# Mutating a nanobody against a Corynebacterium winged helix protein

The target was a winged helix DNA-binding domain-containing protein from Corynebacterium.

Target sequence: MEERETQSSEAVSPVSLDRYLHTVPRTKICATLWAAKAIPDRNEMKFSKLQKLTCLSESSLSKQLNFLESVGYVRRFRDYGSSRSKDVVWVSLTEKGTLKYEEYVDALKQLLQSGCGSS

Starting nanobody, numbered sequentially along the chain: QWQLVESGGGLVQAGGSLRLSCTASGFTFSPYMMGWYRQTAGNEREWVAFILIFGYALYADSVKGRFTISRDNAKNTVYLQMNSLKPEDTAVYYCAAILDIDTQEFHWGQGTPVTVSS

Every structure here, and every gain, loss or tie, was computed rather than measured.

## F54S

With F54S, the binder was predicted to underperform its parent, the starting design. In the binder's CDR2 loop, F54 had rested against the target's helical residues T27, K28 and A31. The mutant could not be placed reliably, perhaps because this parent needed the ring's broad surface.

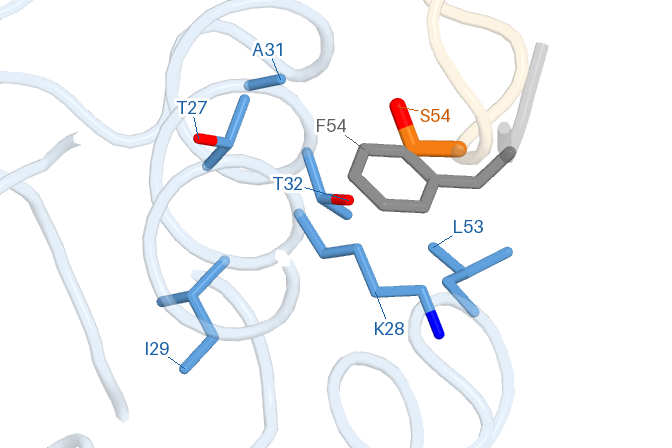
F54S overlaid on the parent's pose, with the old side chain gray, the new one orange and target residues, including T27, K28 and A31, blue. Here and below, any dashes link polar atoms that lie close in one sampled model; the discussion ignores those that don't recur across predictions.

## I53D

Against the target, the I53D candidate was predicted to perform on par with the parent. This CDR2 isoleucine had only grazed target V24 and K28. Aspartate brushed K28 without forming a salt bridge, so the added charge apparently bought little. The parent stayed.

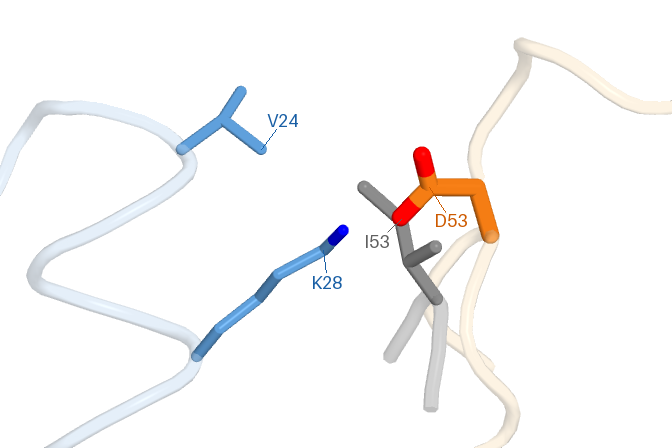
I53D beside target V24 and K28.

## M33L, I53D and Y56L

The M33L, I53D and Y56L candidate was modelled as affinity-preserving and was not kept. In CDR2, Y56 had touched target A31 and W34, whereas the smaller leucine kept only A31. Binder D53 skimmed target V24, and CDR1 position 33 had no steady partner before or after.

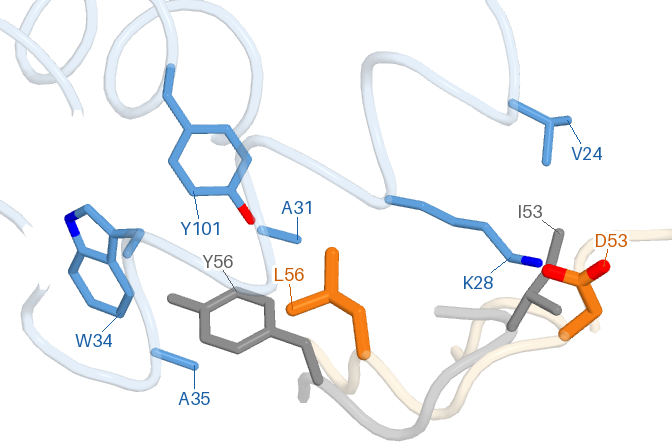
Y56L and I53D near target V24, K28, A31 and W34.

## F54M, Y56D and I98W

Combining F54M, Y56D and I98W gave a binder expected to trail the parent, with no dependable pose. It removed the CDR2 rings that had flanked target A31 and enlarged a CDR3 side chain lying against target L112. Either lost packing or crowding could have been responsible.

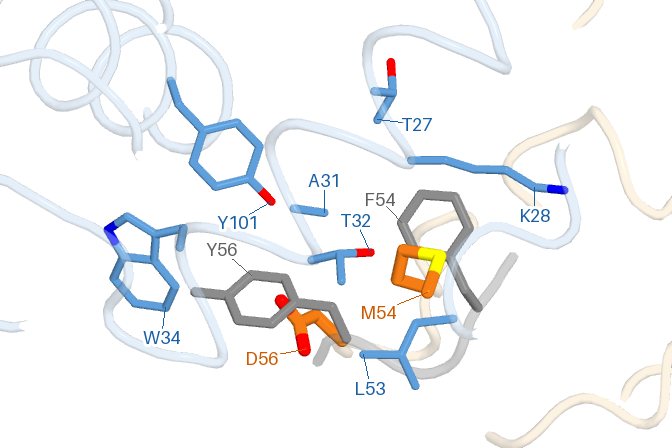
F54M and Y56D near target T27, K28, A31 and W34.

## Y56V, L99P and D102R

The candidate carrying Y56V, L99P and D102R matched the parent in the predictions and was set aside. Binder V56 touched target K28 and A31 instead of A31 and W34. In CDR3, R102 traded aspartate's hydrogen bond to target H22 for packing against target L17, while position 99 stayed off the interface.

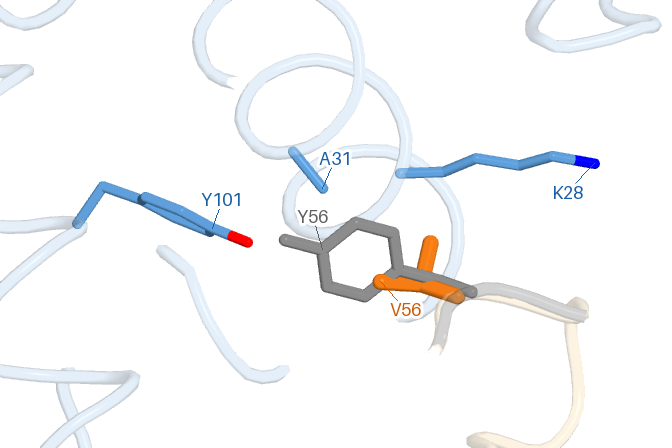
Y56V near target K28, A31 and Y101, with the parent overlaid on the new pose.

## F50R, Y56F and F106E

Together, F50R, Y56F and F106E were computed to lower affinity, leaving no trustworthy pose. Binder F50 had leaned on target L112 and binder F106 had grazed it, so charges at those positions may have suited that nonpolar surface poorly. Y56F removed only a hydroxyl, though its effect was not isolated.

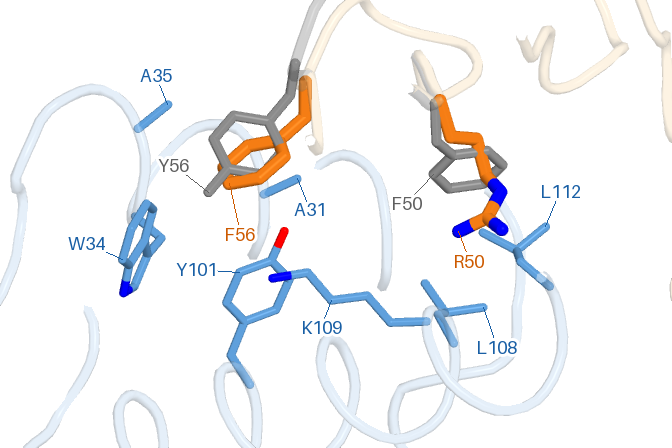
Y56F and F50R overlaid on the parent's pose, near target A31, W34 and L112.

## F50S

With F50S alone, the binder was predicted to outperform the parent by a wide margin, and it became the new parent. The small CDR2 serine still touched target L112, but the pose shifted. Binder M33 now reached target L108 and L112, and binder L58 moved from target V105 to L108. Framework residues R45 and W47 lost their backbone hydrogen bonds to target Q113.

Removing the ring plausibly let neighboring nonpolar side chains settle against the target's leucines, outweighing those lost bonds.

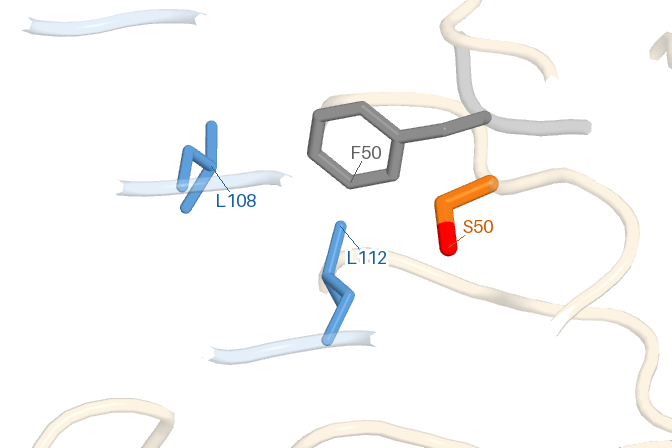
F50S beside target L108 and L112.

## S50F, I101V and F106L

Against the target, the S50F, I101V and F106L candidate was predicted to do far worse than the parent, and its placement was uncertain. It restored the ring at position 50 while trimming CDR3, where I101 had covered target L108, L111 and L112 and F106 had met target G115. Reversing F50S probably contributed.

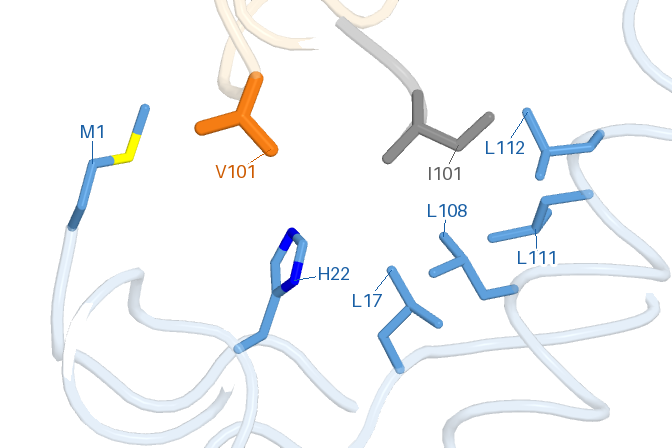
I101V overlaid on the parent's pose, near target L108, L111 and L112.

## M33L, F54S and Y56L

The combination of M33L, F54S and Y56L was modelled as affinity-enhancing and became the parent. Binder L33 kept target L112 but let go of L108, and binder S54 retained only T27 of the ring's target partners. Binder L56 also settled against T27, where tyrosine had merely skimmed target W34 and Y101.

These contacts did not readily explain the gain. F54S alone had hurt the starting design, so its effect apparently depended on the surrounding sequence.

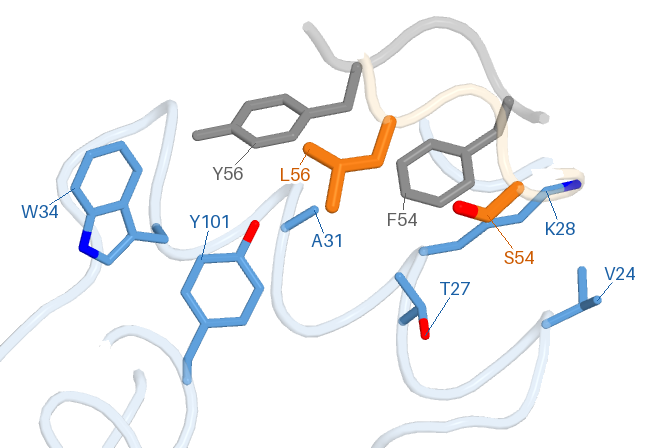
F54S and Y56L near target T27, K28, A31 and W34.

## S30N, S54T and L99E

With S30N, S54T and L99E, the binder was expected to underperform the parent. Binder positions 30 and 99 remained without steady partners, while T54 added target V24 and K28 to serine's T27. The pose shifted, and binder Q104 lost its hydrogen bonds to the target backbone at L111 and G115, possibly outweighing the extra packing.

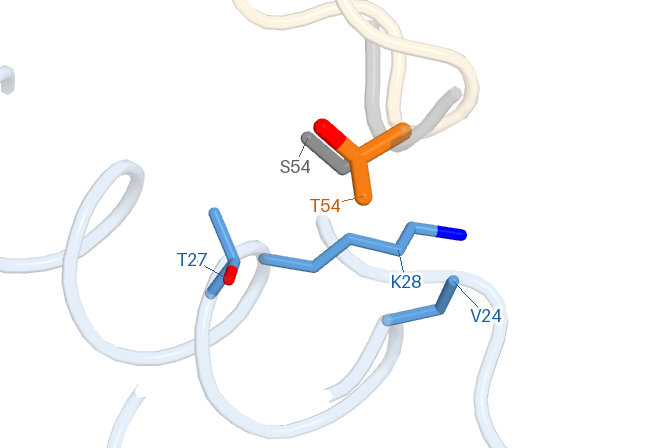
S54T beside target V24, T27 and K28.

## S50F, I101L and T103D

The S50F, I101L and T103D candidate was predicted to perform about as well as the parent, which stayed. Binder position 50 still met target L112, and position 103 remained out of contact. In a shifted pose, binder residue 101 left target L111 and L112 for L17 and H22, a rearrangement that may have accommodated the returning ring.

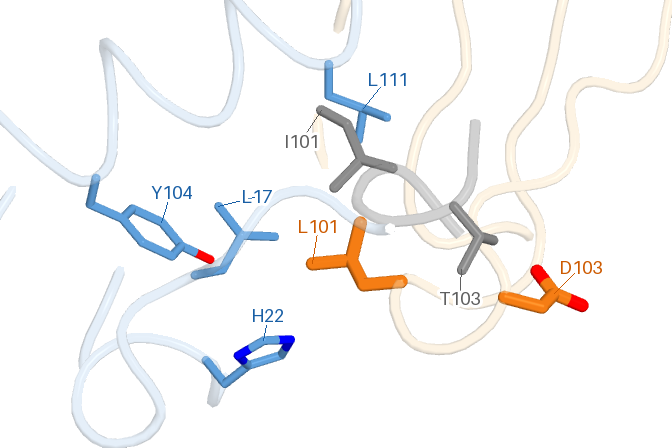
I101L and T103D near target L17, H22 and L111, with the parent overlaid on the new pose.

## S50F

On its own, S50F was computed to lower affinity sharply. Phenylalanine touched target L112 as serine had, but binder I101 lost that leucine and binder Q104 lost its hydrogen bond to target L111. A new salt bridge from binder D102 to target R19 did not compensate. The ring's cost seemed to lie in disturbing other residues' contacts.

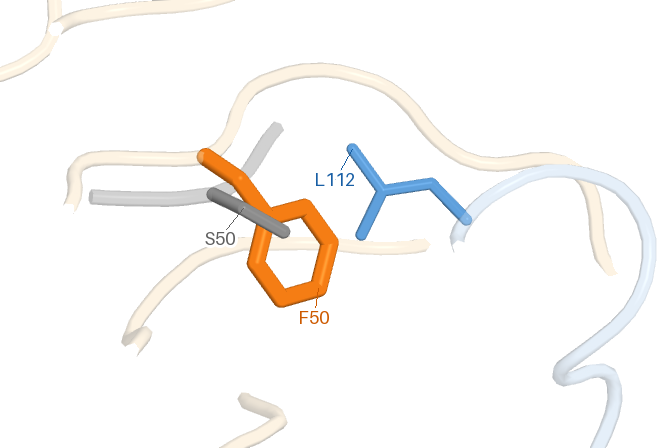
S50F beside target L112.

## L33I, S50F and S54W

Given L33I, S50F and S54W, the binder fell far behind the parent in the predictions and found no convincing pose. Binder L33 and S50 had shared target L112, while S54 had sat against target T27. Replacing both serines with large rings may have crowded these helices.

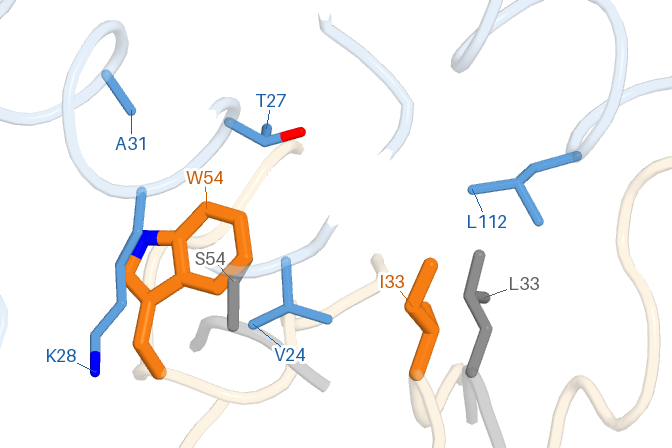
S54W and L33I near target V24, T27 and L112.

## D102Y

Against the target, D102Y was predicted to tie with the parent and was not kept. The CDR3 aspartate had brushed target L17 and L111. Tyrosine lay against both, added target S16 and hydrogen-bonded to the L17 backbone. Why these richer contacts brought no gain was unclear.

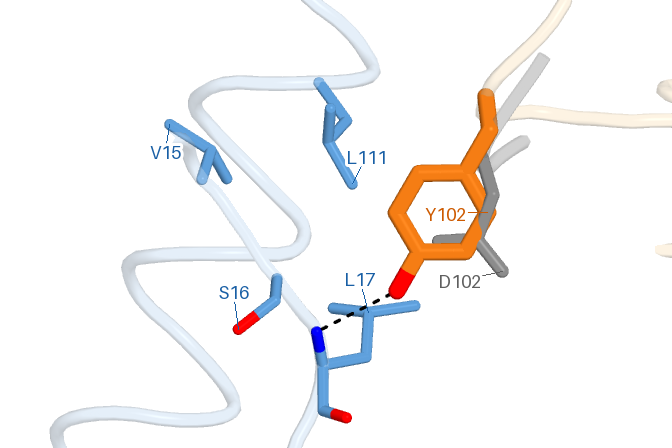
D102Y beside target V15, S16, L17 and L111.

## E105L

E105L was modelled as affinity-preserving, and the parent stayed. Neither glutamate nor leucine touched the target steadily from this CDR3 position, which probably explained why removing the charge mattered little.

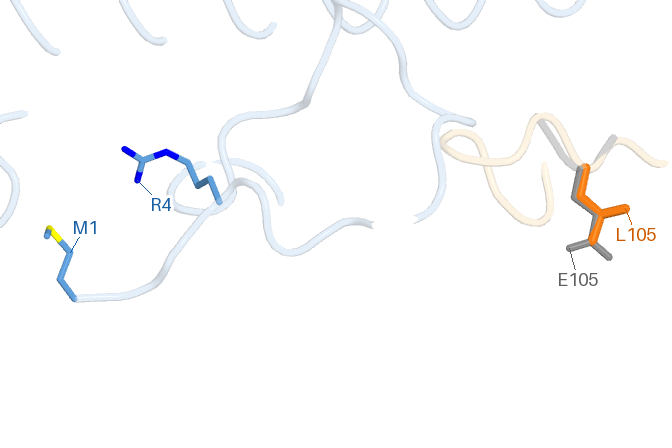
E105L with target M1 and R4.

## S54K, L56H and I101Y

With S54K, L56H and I101Y, the binder was predicted to underperform the parent badly. Binder S54 and L56 had shared target T27, and I101 had nestled against target L111 and L112. The larger lysine and tyrosine may not have fitted, but there was no reliable pose to confirm it.

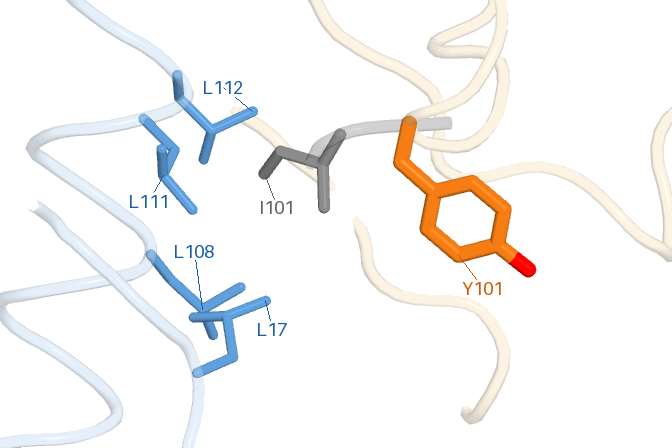
I101Y overlaid on the parent's pose, near target L17, L108, L111 and L112.

## I53L, S54R and I98P

The I53L, S54R and I98P candidate also fared far worse than the parent in the predictions, with its placement unresolved. Binder I53 and S54 had met target V24 and T27 respectively, and I98 had grazed target L112. Arginine might have crowded the helix, or proline might have distorted CDR3.

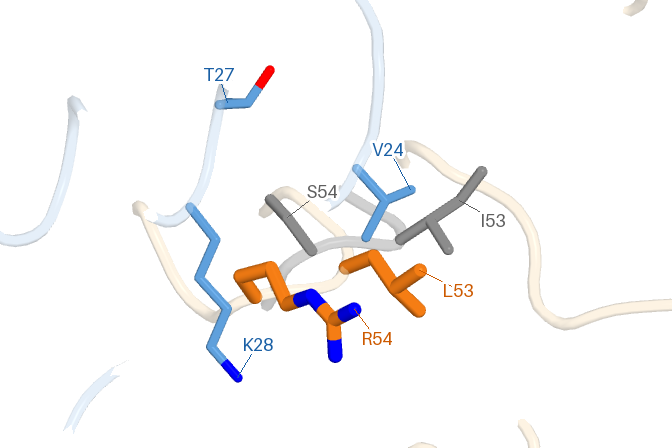
S54R and I53L near target V24, T27 and K28.

## F29S, Y32F and I53D

Together, F29S, Y32F and I53D were computed to enhance affinity, and this candidate became the parent. In CDR1, Y32 had lacked a steady partner, but in a shifted pose F32 lay against target L17, H22 and L108. Binder position 53 kept target V24, and position 29 stayed out of contact.

Losing the hydroxyl may have suited the ring to this largely nonpolar patch, although no candidate tested Y32F alone.

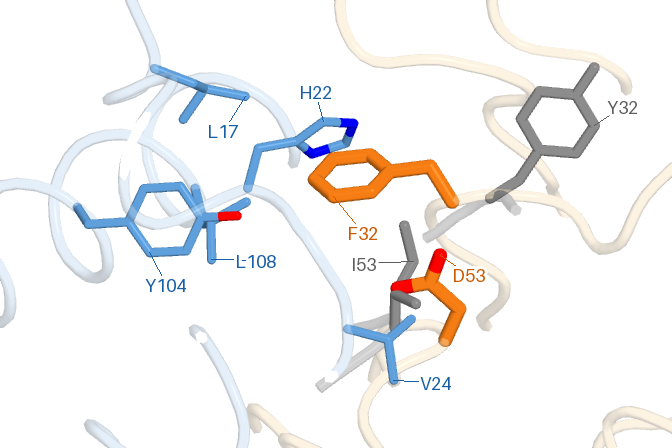
Y32F and I53D near target L17, H22, V24 and L108, with the parent overlaid on the new pose.

## S54Q

With S54Q, the binder was expected to fall far short of the parent. Serine had fitted against target V24 and T27, whereas glutamine only skimmed them. Binder D53 lost target V24 and binder F32 lost target L108, suggesting that the longer side chain disturbed the fit beyond its own site.

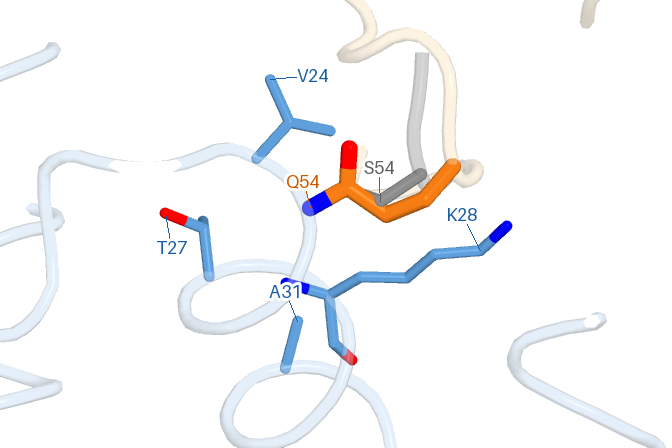
S54Q near target V24 and T27, with the parent overlaid on the new pose.

## The final design

The best design came from the F29S, Y32F and I53D candidate, which had inherited F50S, M33L, F54S and Y56L. It was predicted to be far better than the start, with a confidently modelled interface.

Final sequence: QWQLVESGGGLVQAGGSLRLSCTASGFTSSPFLMGWYRQTAGNEREWVASILDSGLALYADSVKGRFTISRDNAKNTVYLQMNSLKPEDTAVYYCAAILDIDTQEFHWGQGTPVTVSS

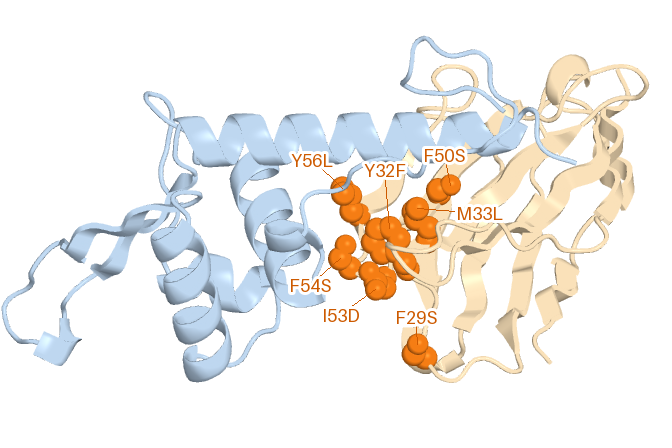
The final complex, with the target pale blue, the binder pale orange and side chains that differ from the start as orange spheres.

## What this target wants from a binder

The predictions favored mostly nonpolar cover for the target's L108, L111 and L112, supplied by binder L33, W47, L52, L58, I98 and F106. Binder F32 and I101 extended that cover to target L17 and H22. Polar contacts completed it: binder Y37, R45 and Q104 hydrogen-bonded to the target backbone at L112, C116 and V15 respectively, and binder D102 paired with target R19.

The clearest preferences were for small side chains in CDR2. Serine at position 50, facing target L112, far outperformed phenylalanine in direct swaps, although the ring was tolerated alongside I101L and T103D. Once serine was established at position 54, beside target T27, every candidate that enlarged it did worse.

The predictions therefore argued against adding bulk at those two positions and, less certainly, against placing charges beside target L112. They also gave little reason to chase extra contacts for their own sake, since the largest single gain came from making a side chain smaller.